# Side-chain substitutions in a minibinder against a RelE/StbE toxin

The surface covered by the binder ran from the target's N-terminus, across a loop bearing aromatic side chains, to a lysine-rich strand and a nearby acidic patch. The target was a bacterial RelE/StbE replicon stabilization toxin, and the 90-residue minibinder met it with its second and third helices. All structures and binding changes described here were computed, and none was measured in the laboratory.

Target sequence: MFDFQIAETKNFQKIKQSIDKNVYDKIVNIVYPQLRSNPYFGTNIKKLKGKFEGYYRYRVGNYRLFYLIEDEKVLIVVTDFRHRQNAYG

Starting binder sequence: DVKKLKDKLKKLKDKLKKMKDTIYGGLESAKSDMRSLRKFAHSLSKFKAEVEEDYKGILSKKQKDDFMKNIASLFKDIFIYYDYAKKLGQ

The predicted pose of the binder on its target:
């Protein structure tokens, strides 16, 4: 398993204040452990192209969690959380 | 075409095999080996995106499934080598 750490941007810190508690609990208790172990590959993980080049997203039900991987720092930077309807707009 | 994708997969497999030899041979530091494996994982994720997006509608379901199985297998190998390098660096 990899040994990544997670940091959250100021933008995500603002967004998480409005995230439903049940969804945020899933992020912290299920999604973050999976990302720490392997942020590159998984059923819910997609590397984005085009407009969002360099980003990855993790599918959380009807939502998408956006993150960057800083390989050198062994760091995952969580940047955004959007409903699938607005995710790529 | 599909041949180009198969050639890329072969090159990825060959590269990881050479990395295994470097890691198990103790030729680099543990930190260097772990860094190289993370960079390889990044390259493998780019290949996965190519298979899923650039070859969408070109690959049969069986062909896509075969590529995904190979990618998953390469990630399993990465973790084996990563754990080995991590233990040696402790």
């Amino acid at each position: 398993m990899f040994d990544f750490q997670i940091a959250e941007t100021k933008n995500f810190q603002k967004i998480k204040q409005s995230i439903d508690k049940n969804v945020y609990d899933k992020i912290v208790n299920i999604v973050y452990p999976q990302l720490r172990s392997n942020p590159y590959f998984g059923t819910n993980i997609k590397k984005l192209k085009g407009k969002f080049e360099g980003y990855y997203r993790y599918r959380v039900g009807n939502y998408r969690l956006f993150y960057l991987i800083e390989d050198e720092k062994v760091l995952i930077v969580v940047t955004d959380f959007r409903h699938r309807q607005n995710a790529y707009g | 075409d599909v041949k180009k994708l198969k050639d890329k997969l072969k090159k990825l497999k060959d590269k990881l095999k050479k990395m295994k030899d470097t890691i198990y041979g103790g030729l680099e530091s543990a930190k260097s080996d772990m860094r190289s494996l993370r960079k390889f994982a990044h390259s493998l994720s780019k290949f996965k995106a190519e298979v899923e997006e650039d070859y969408k509608g070109i690959l049969s379901k069986k062909q896509k499934d075969d590529f995904m199985k190979n990618i998953a297998s390469l990630f399993k190998d990465i973790f084996i080598y990563y754990d080995y390098a991590k233990k040696l660096g402790q």

Each step made one or two substitutions in the current lead, the best binder up to that point, and was judged against it.

## 1. Alanine 49 to leucine

Binder Ala49, in helix 2, only grazed target Lys47 and Lys49. Its substitution was predicted to be neutral, and the lead stood. Leucine rested against Lys47, but binder His42 lost its hydrogen bond to target Asp71, perhaps offsetting the added contact.

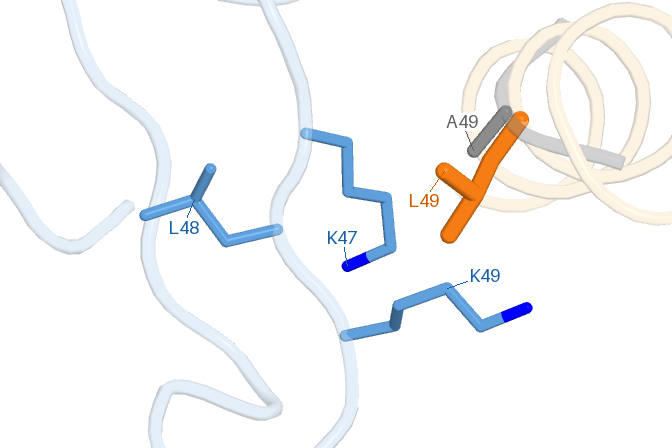
Alanine 49 to leucine beside target Lys47, Leu48 and Lys49, with the old side chain gray, the new one orange and target residues blue. The close-ups each come from a single predicted structure, whose polar contacts are dashed; some don't hold up in repeat predictions, and the text doesn't count them.

## 2. Arginine 35 to tyrosine and histidine 42 to methionine

In helix 2, binder Arg35 formed a salt bridge with target Glu72, while His42 contacted target Tyr40 and hydrogen-bonded to Asp71. Predicted affinity was essentially unchanged, and the pair was not adopted. The new residues still touched Glu72 and Tyr40, respectively, suggesting that the lost polar interactions were dispensable.

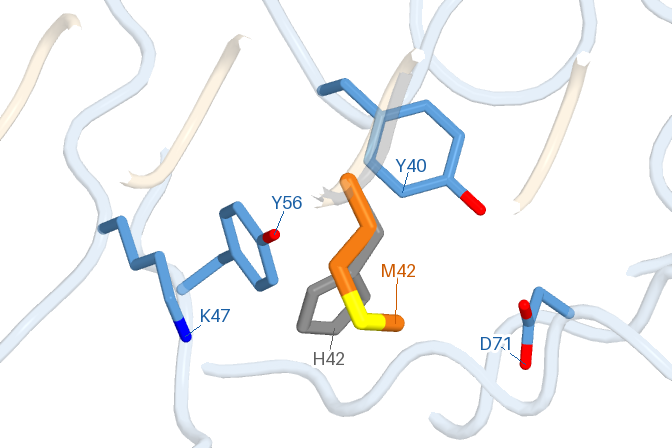
Histidine 42 to methionine, with target Tyr40, Lys47, Tyr56 and Asp71.

## 3. Alanine 41 to tyrosine

Binder Ala41, in helix 2, lay against target Phe2 and Tyr40. The substitution was predicted to be strongly deleterious and was discarded. No reliable binding arrangement emerged, probably because a ring could not fit where a methyl group had sat.

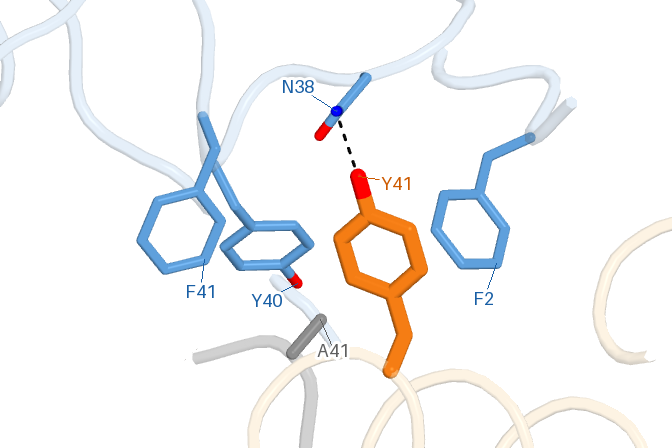
Alanine 41 to tyrosine, with target Phe2, Asn38, Tyr40 and Phe41.

## 4. Arginine 38 to glutamate

From helix 2, binder Arg38 contacted target Phe2, Phe4 and Val74. It hydrogen-bonded to the backbone of target Asp71 and, through its own backbone, to Tyr40. A large predicted loss followed, and the variant could not be placed with confidence. Glutamate presumably lacked the reach and hydrogen-bond donors of arginine, while bringing negative charge toward the acidic patch.

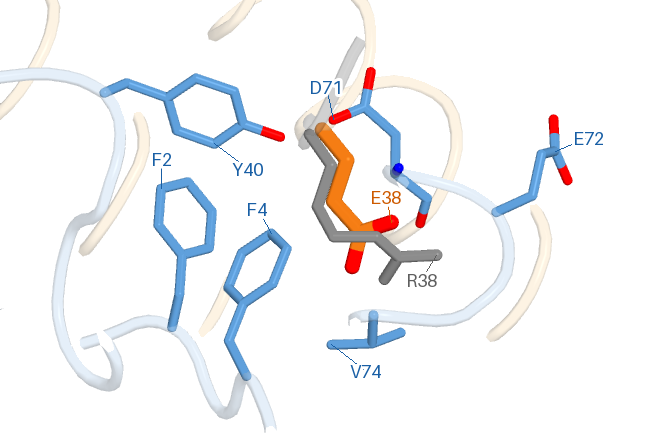
Arginine 38 to glutamate, overlaid on the earlier pose, with target Phe2, Phe4, Tyr40, Asp71, Glu72 and Val74.

## 5. Lysine 46 to aspartate

Binder Lys46, in helix 2, lay alongside target Lys47. The substitution was predicted to improve binding and gave a new lead. Aspartate formed a salt bridge with Lys47, which also gained a hydrogen bond from binder His42. Replacing like charges with opposite ones was the likely benefit.

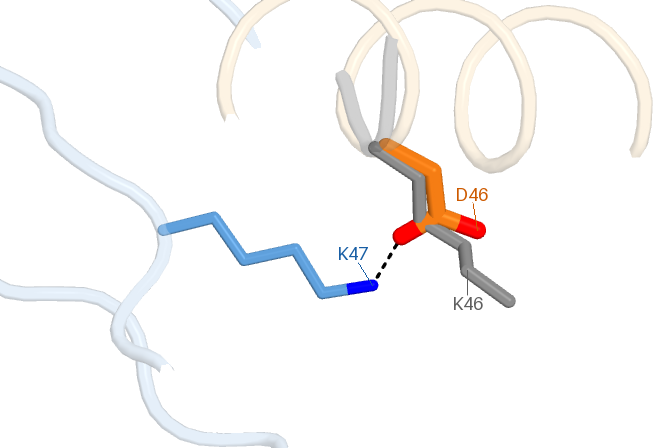
Lysine 46 to aspartate, with target Lys47.

## 6. Histidine 42 to lysine

Binder His42 now touched target Tyr40 and Asp71 and hydrogen-bonded to Lys47 and Asp71. The predicted effect was neutral, so histidine stayed. Lysine kept only the Tyr40 contact, again suggesting that the hydrogen bonds contributed little.

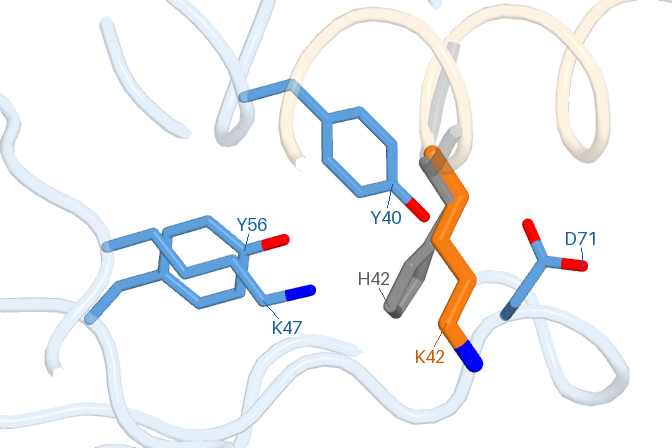
Histidine 42 to lysine, with target Tyr40, Lys47, Tyr56 and Asp71.

## 7. Alanine 41 to lysine and lysine 48 to alanine

Binder Ala41 faced target Phe2 and Tyr40. Further along helix 2, Lys48 lay against target Phe41 and hydrogen-bonded to the backbone of Ile45. Predicted affinity was far lower, and the pair was rejected. Without a dependable pose, crowding at position 41 and loss of the Lys48 contacts both remained plausible causes.

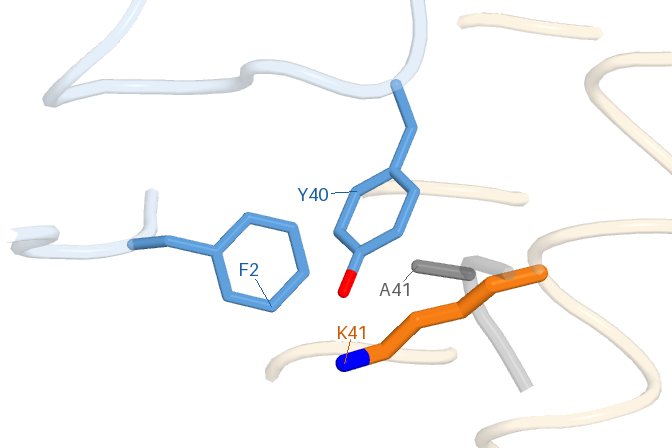
Alanine 41 to lysine, with target Phe2 and Tyr40.

## 8. Phenylalanine 79 to glycine

Binder Phe79, in helix 3, contacted target Met1, Phe2 and Asn38. Its substitution was predicted to be beneficial and entered the lead. Glycine formed a backbone-to-backbone hydrogen bond with Met1. Although glycine usually destabilizes helices, removing the ring may have let the target's N-terminus approach more closely.

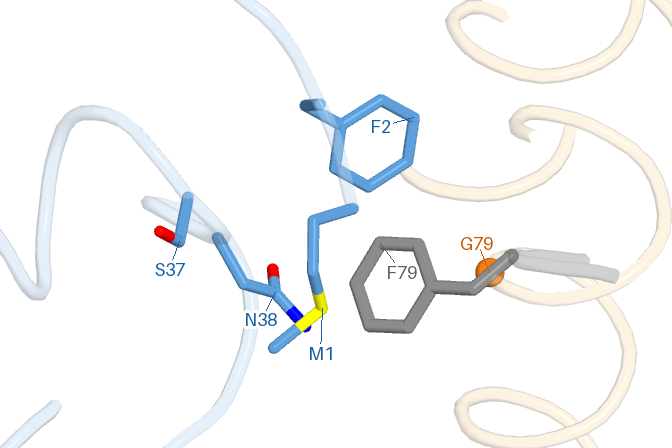
Phenylalanine 79 to glycine, with target Met1, Phe2, Ser37 and Asn38.

## 9. Alanine 30 to serine

Binder Ala30, in helix 2, had no consistent contact with the target. Predicted binding was about the same, and the lead was retained. Serine likewise stayed clear of the interface, which probably explained the indifference.

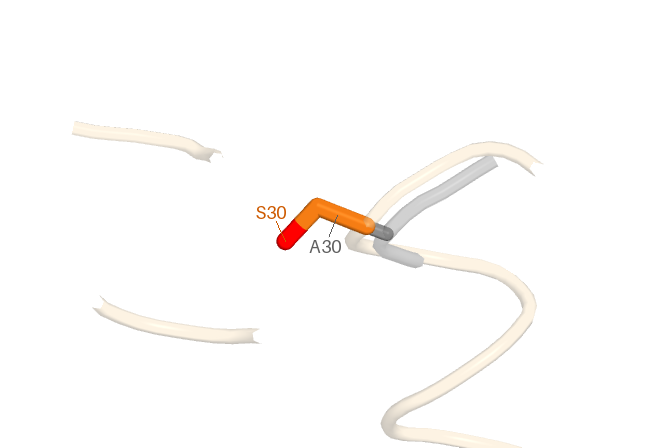
Alanine 30 to serine, with no target residue near enough to be drawn.

## 10. Phenylalanine 75 to leucine

Binder Phe75, in helix 3, sat against target Tyr40 and Phe41. The substitution was expected to reduce affinity and was dropped. Leucine touched Met1 and Phe41 but not Tyr40, and the Phe41 contacts of binder Ile71 and Ala72 passed to Leu44 and Ser45. The larger, flat ring apparently suited this aromatic surface better.

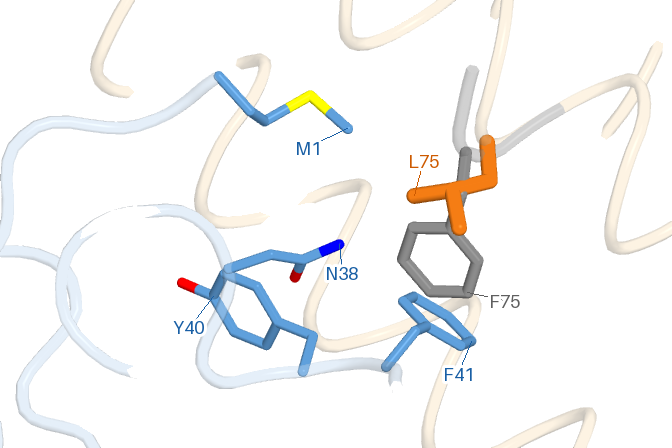
Phenylalanine 75 to leucine, with target Met1, Asn38, Tyr40 and Phe41.

## 11. Tyrosine 82 to isoleucine

Binder Tyr82, in helix 3, contacted target Phe2 and Asp3, hydrogen-bonding to the latter. Neither gain nor loss was predicted, and tyrosine remained. Isoleucine lay against Met1 and Phe2. This nonpolar contact may have compensated for lost hydrogen bonds, including that between binder Gly79 and target Met1.

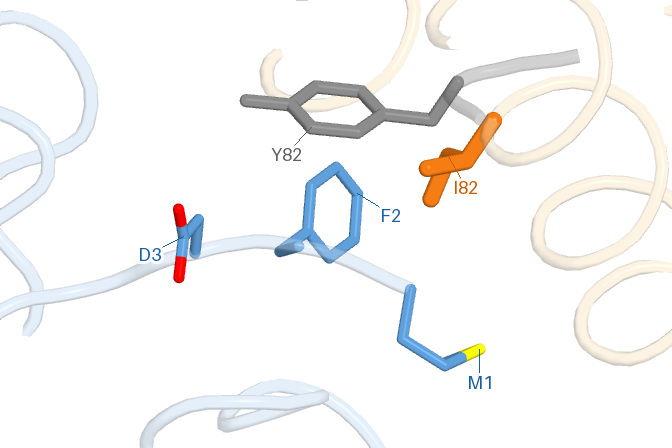
Tyrosine 82 to isoleucine, with target Met1, Phe2 and Asp3.

## 12. Arginine 38 to phenylalanine

Binder Arg38 still linked target Phe2, Phe4 and Val74 with the Asp71 backbone. The substitution was predicted to impair binding severely and was rejected. Phenylalanine touched Phe2, Phe4 and Asp71 but made no hydrogen bonds, and binder Ala41 lost contact with Phe2. Together with step 4, this suggested that the site needed both a long nonpolar stem and a hydrogen-bonding tip.

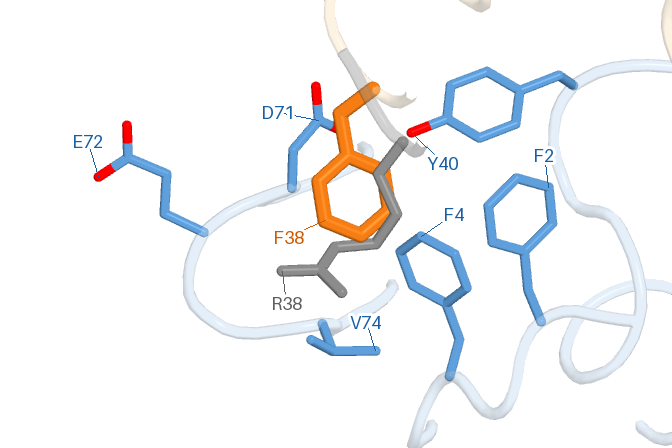
Arginine 38 to phenylalanine, with target Phe2, Phe4, Tyr40, Asp71, Glu72 and Val74.

## 13. Histidine 42 to serine

Binder His42 lay against target Tyr40 and hydrogen-bonded to Lys47 and Asp71. Predicted affinity was higher, and the variant became the current lead. Serine only brushed Tyr40, Lys47 and Tyr56, so its contacts did not explain the gain. Since the longer methionine and lysine had brought no predicted benefit, small size may have helped.

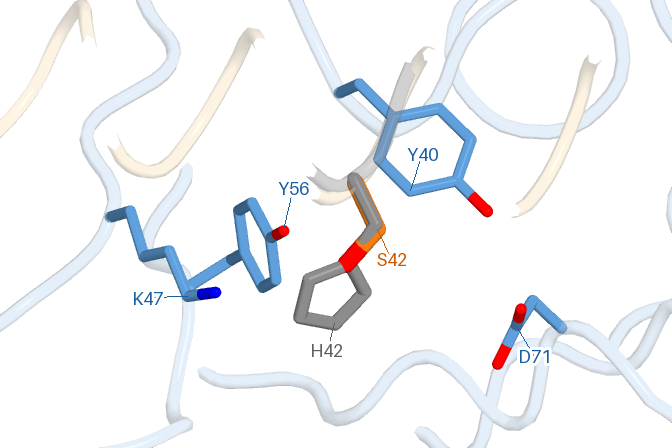
Histidine 42 to serine, with target Tyr40, Lys47, Tyr56 and Asp71.

## 14. Leucine 27 to lysine and methionine 68 to tryptophan

Binder Leu27 lay in a loop without lasting target contact, while Met68, in helix 3, skimmed target Phe41. The pair was expected to enhance affinity, and both substitutions were kept. Lys27 remained off the interface, whereas Trp68 settled against Phe41. Added aromatic contact was a plausible cause, but neither substitution was tested alone.

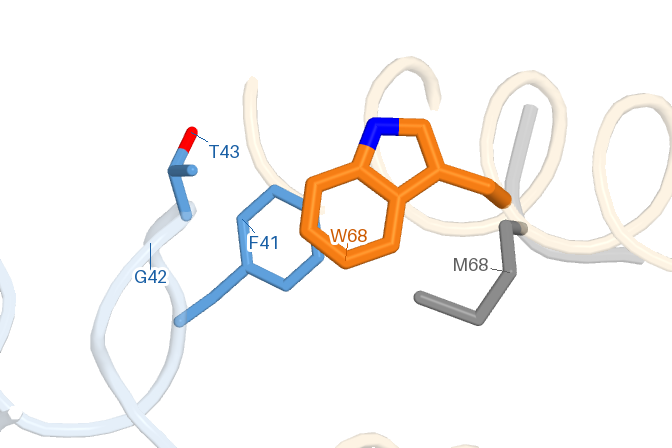
Methionine 68 to tryptophan, with target Phe41, Gly42 and Thr43.

## 15. Arginine 38 to isoleucine and glutamate 53 to isoleucine

Binder Arg38 contacted target Phe2, Phe4, Val74 and the Asp71 backbone. Glu53, also in helix 2, formed a salt bridge with target Lys46 and touched Lys49. The result was a large predicted loss, with no trustworthy pose, and the lead stood. Earlier steps suggested that removing arginine could have sufficed, although the lost salt bridge might also have contributed.

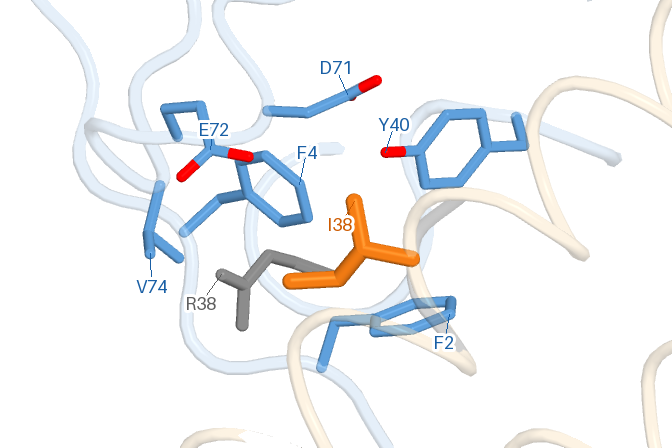
Arginine 38 to isoleucine, overlaid on the earlier pose, with target Phe2, Phe4, Tyr40, Asp71, Glu72 and Val74.

## 16. Lysine 48 to tyrosine

Binder Lys48 ran along target Phe41 and hydrogen-bonded to the Ile45 backbone. Its substitution was predicted to be highly deleterious and was discarded. The binding geometry became uncertain. Tyrosine, like alanine in step 7, presumably could not replace a flexible chain delivering an amine to the backbone.

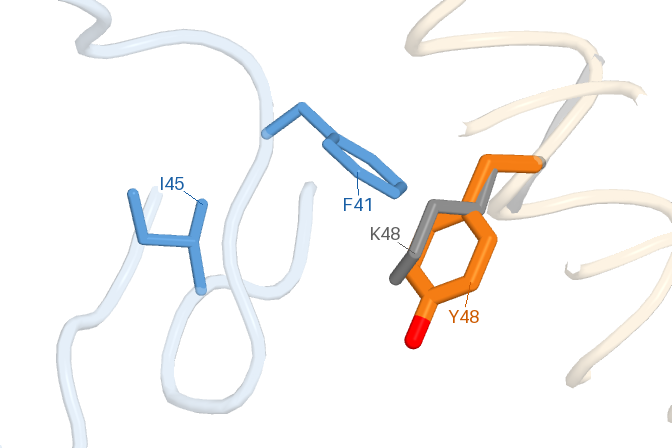
Lysine 48 to tyrosine, overlaid on the earlier pose, with target Phe41 and Ile45.

## 17. Alanine 49 to aspartate

Binder Ala49 now rested against target Lys49. Predicted affinity was lower, so alanine stayed. Aspartate formed a salt bridge with that lysine, and binder Lys86 gained one with target Asp3, leaving the loss unexplained by contacts. Aspartate's poor helix propensity, or repulsion from binder Asp46 and Glu53, might have been responsible.

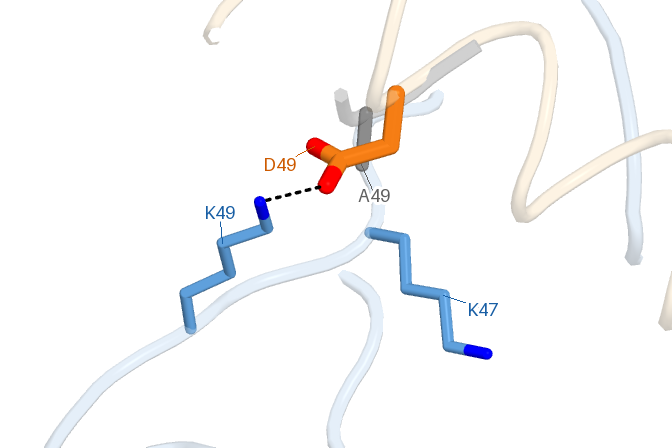
Alanine 49 to aspartate, with target Lys47 and Lys49.

## The final design and the target's preferences

The best design came from step 14 and carried Lys27, Ser42, Asp46, Trp68 and Gly79. Its interface was modelled with confidence, and its predicted affinity was far higher than at the start.

Final binder sequence: DVKKLKDKLKKLKDKLKKMKDTIYGGKESAKSDMRSLRKFASSLSDFKAEVEEDYKGILSKKQKDDFWKNIASLFKDIGIYYDYAKKLGQ

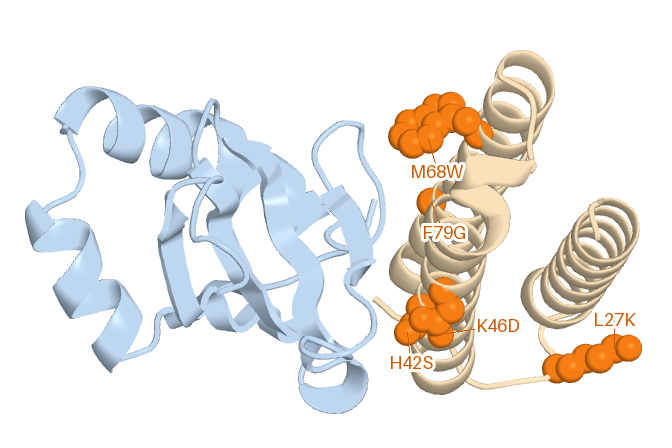
The final complex, with the target pale blue, the binder pale orange and side chains that differ from the start shown as orange spheres.

The predictions favored two long, basic binder residues that joined nonpolar contact to a hydrogen bond with the target backbone: Arg38 at target Phe2, Phe4, Val74 and Asp71, and Lys48 at Phe41 and Ile45. Around target Tyr40 and Phe41 they favored aromatic cover from binder Phe75 and possibly Trp68. Small residues suited binder positions 41, 42 and 79, while positions 30 and 82, and probably 35, tolerated the substitutions tried.

Opposite the target's lysines, the predictions favored aspartate at binder position 46, with Glu53 and Asp54 supplying further salt bridges that were never tested singly. They argued against adding aspartate at 49, enlarging Ala41, shrinking Phe75 to leucine, or replacing Arg38 or Lys48.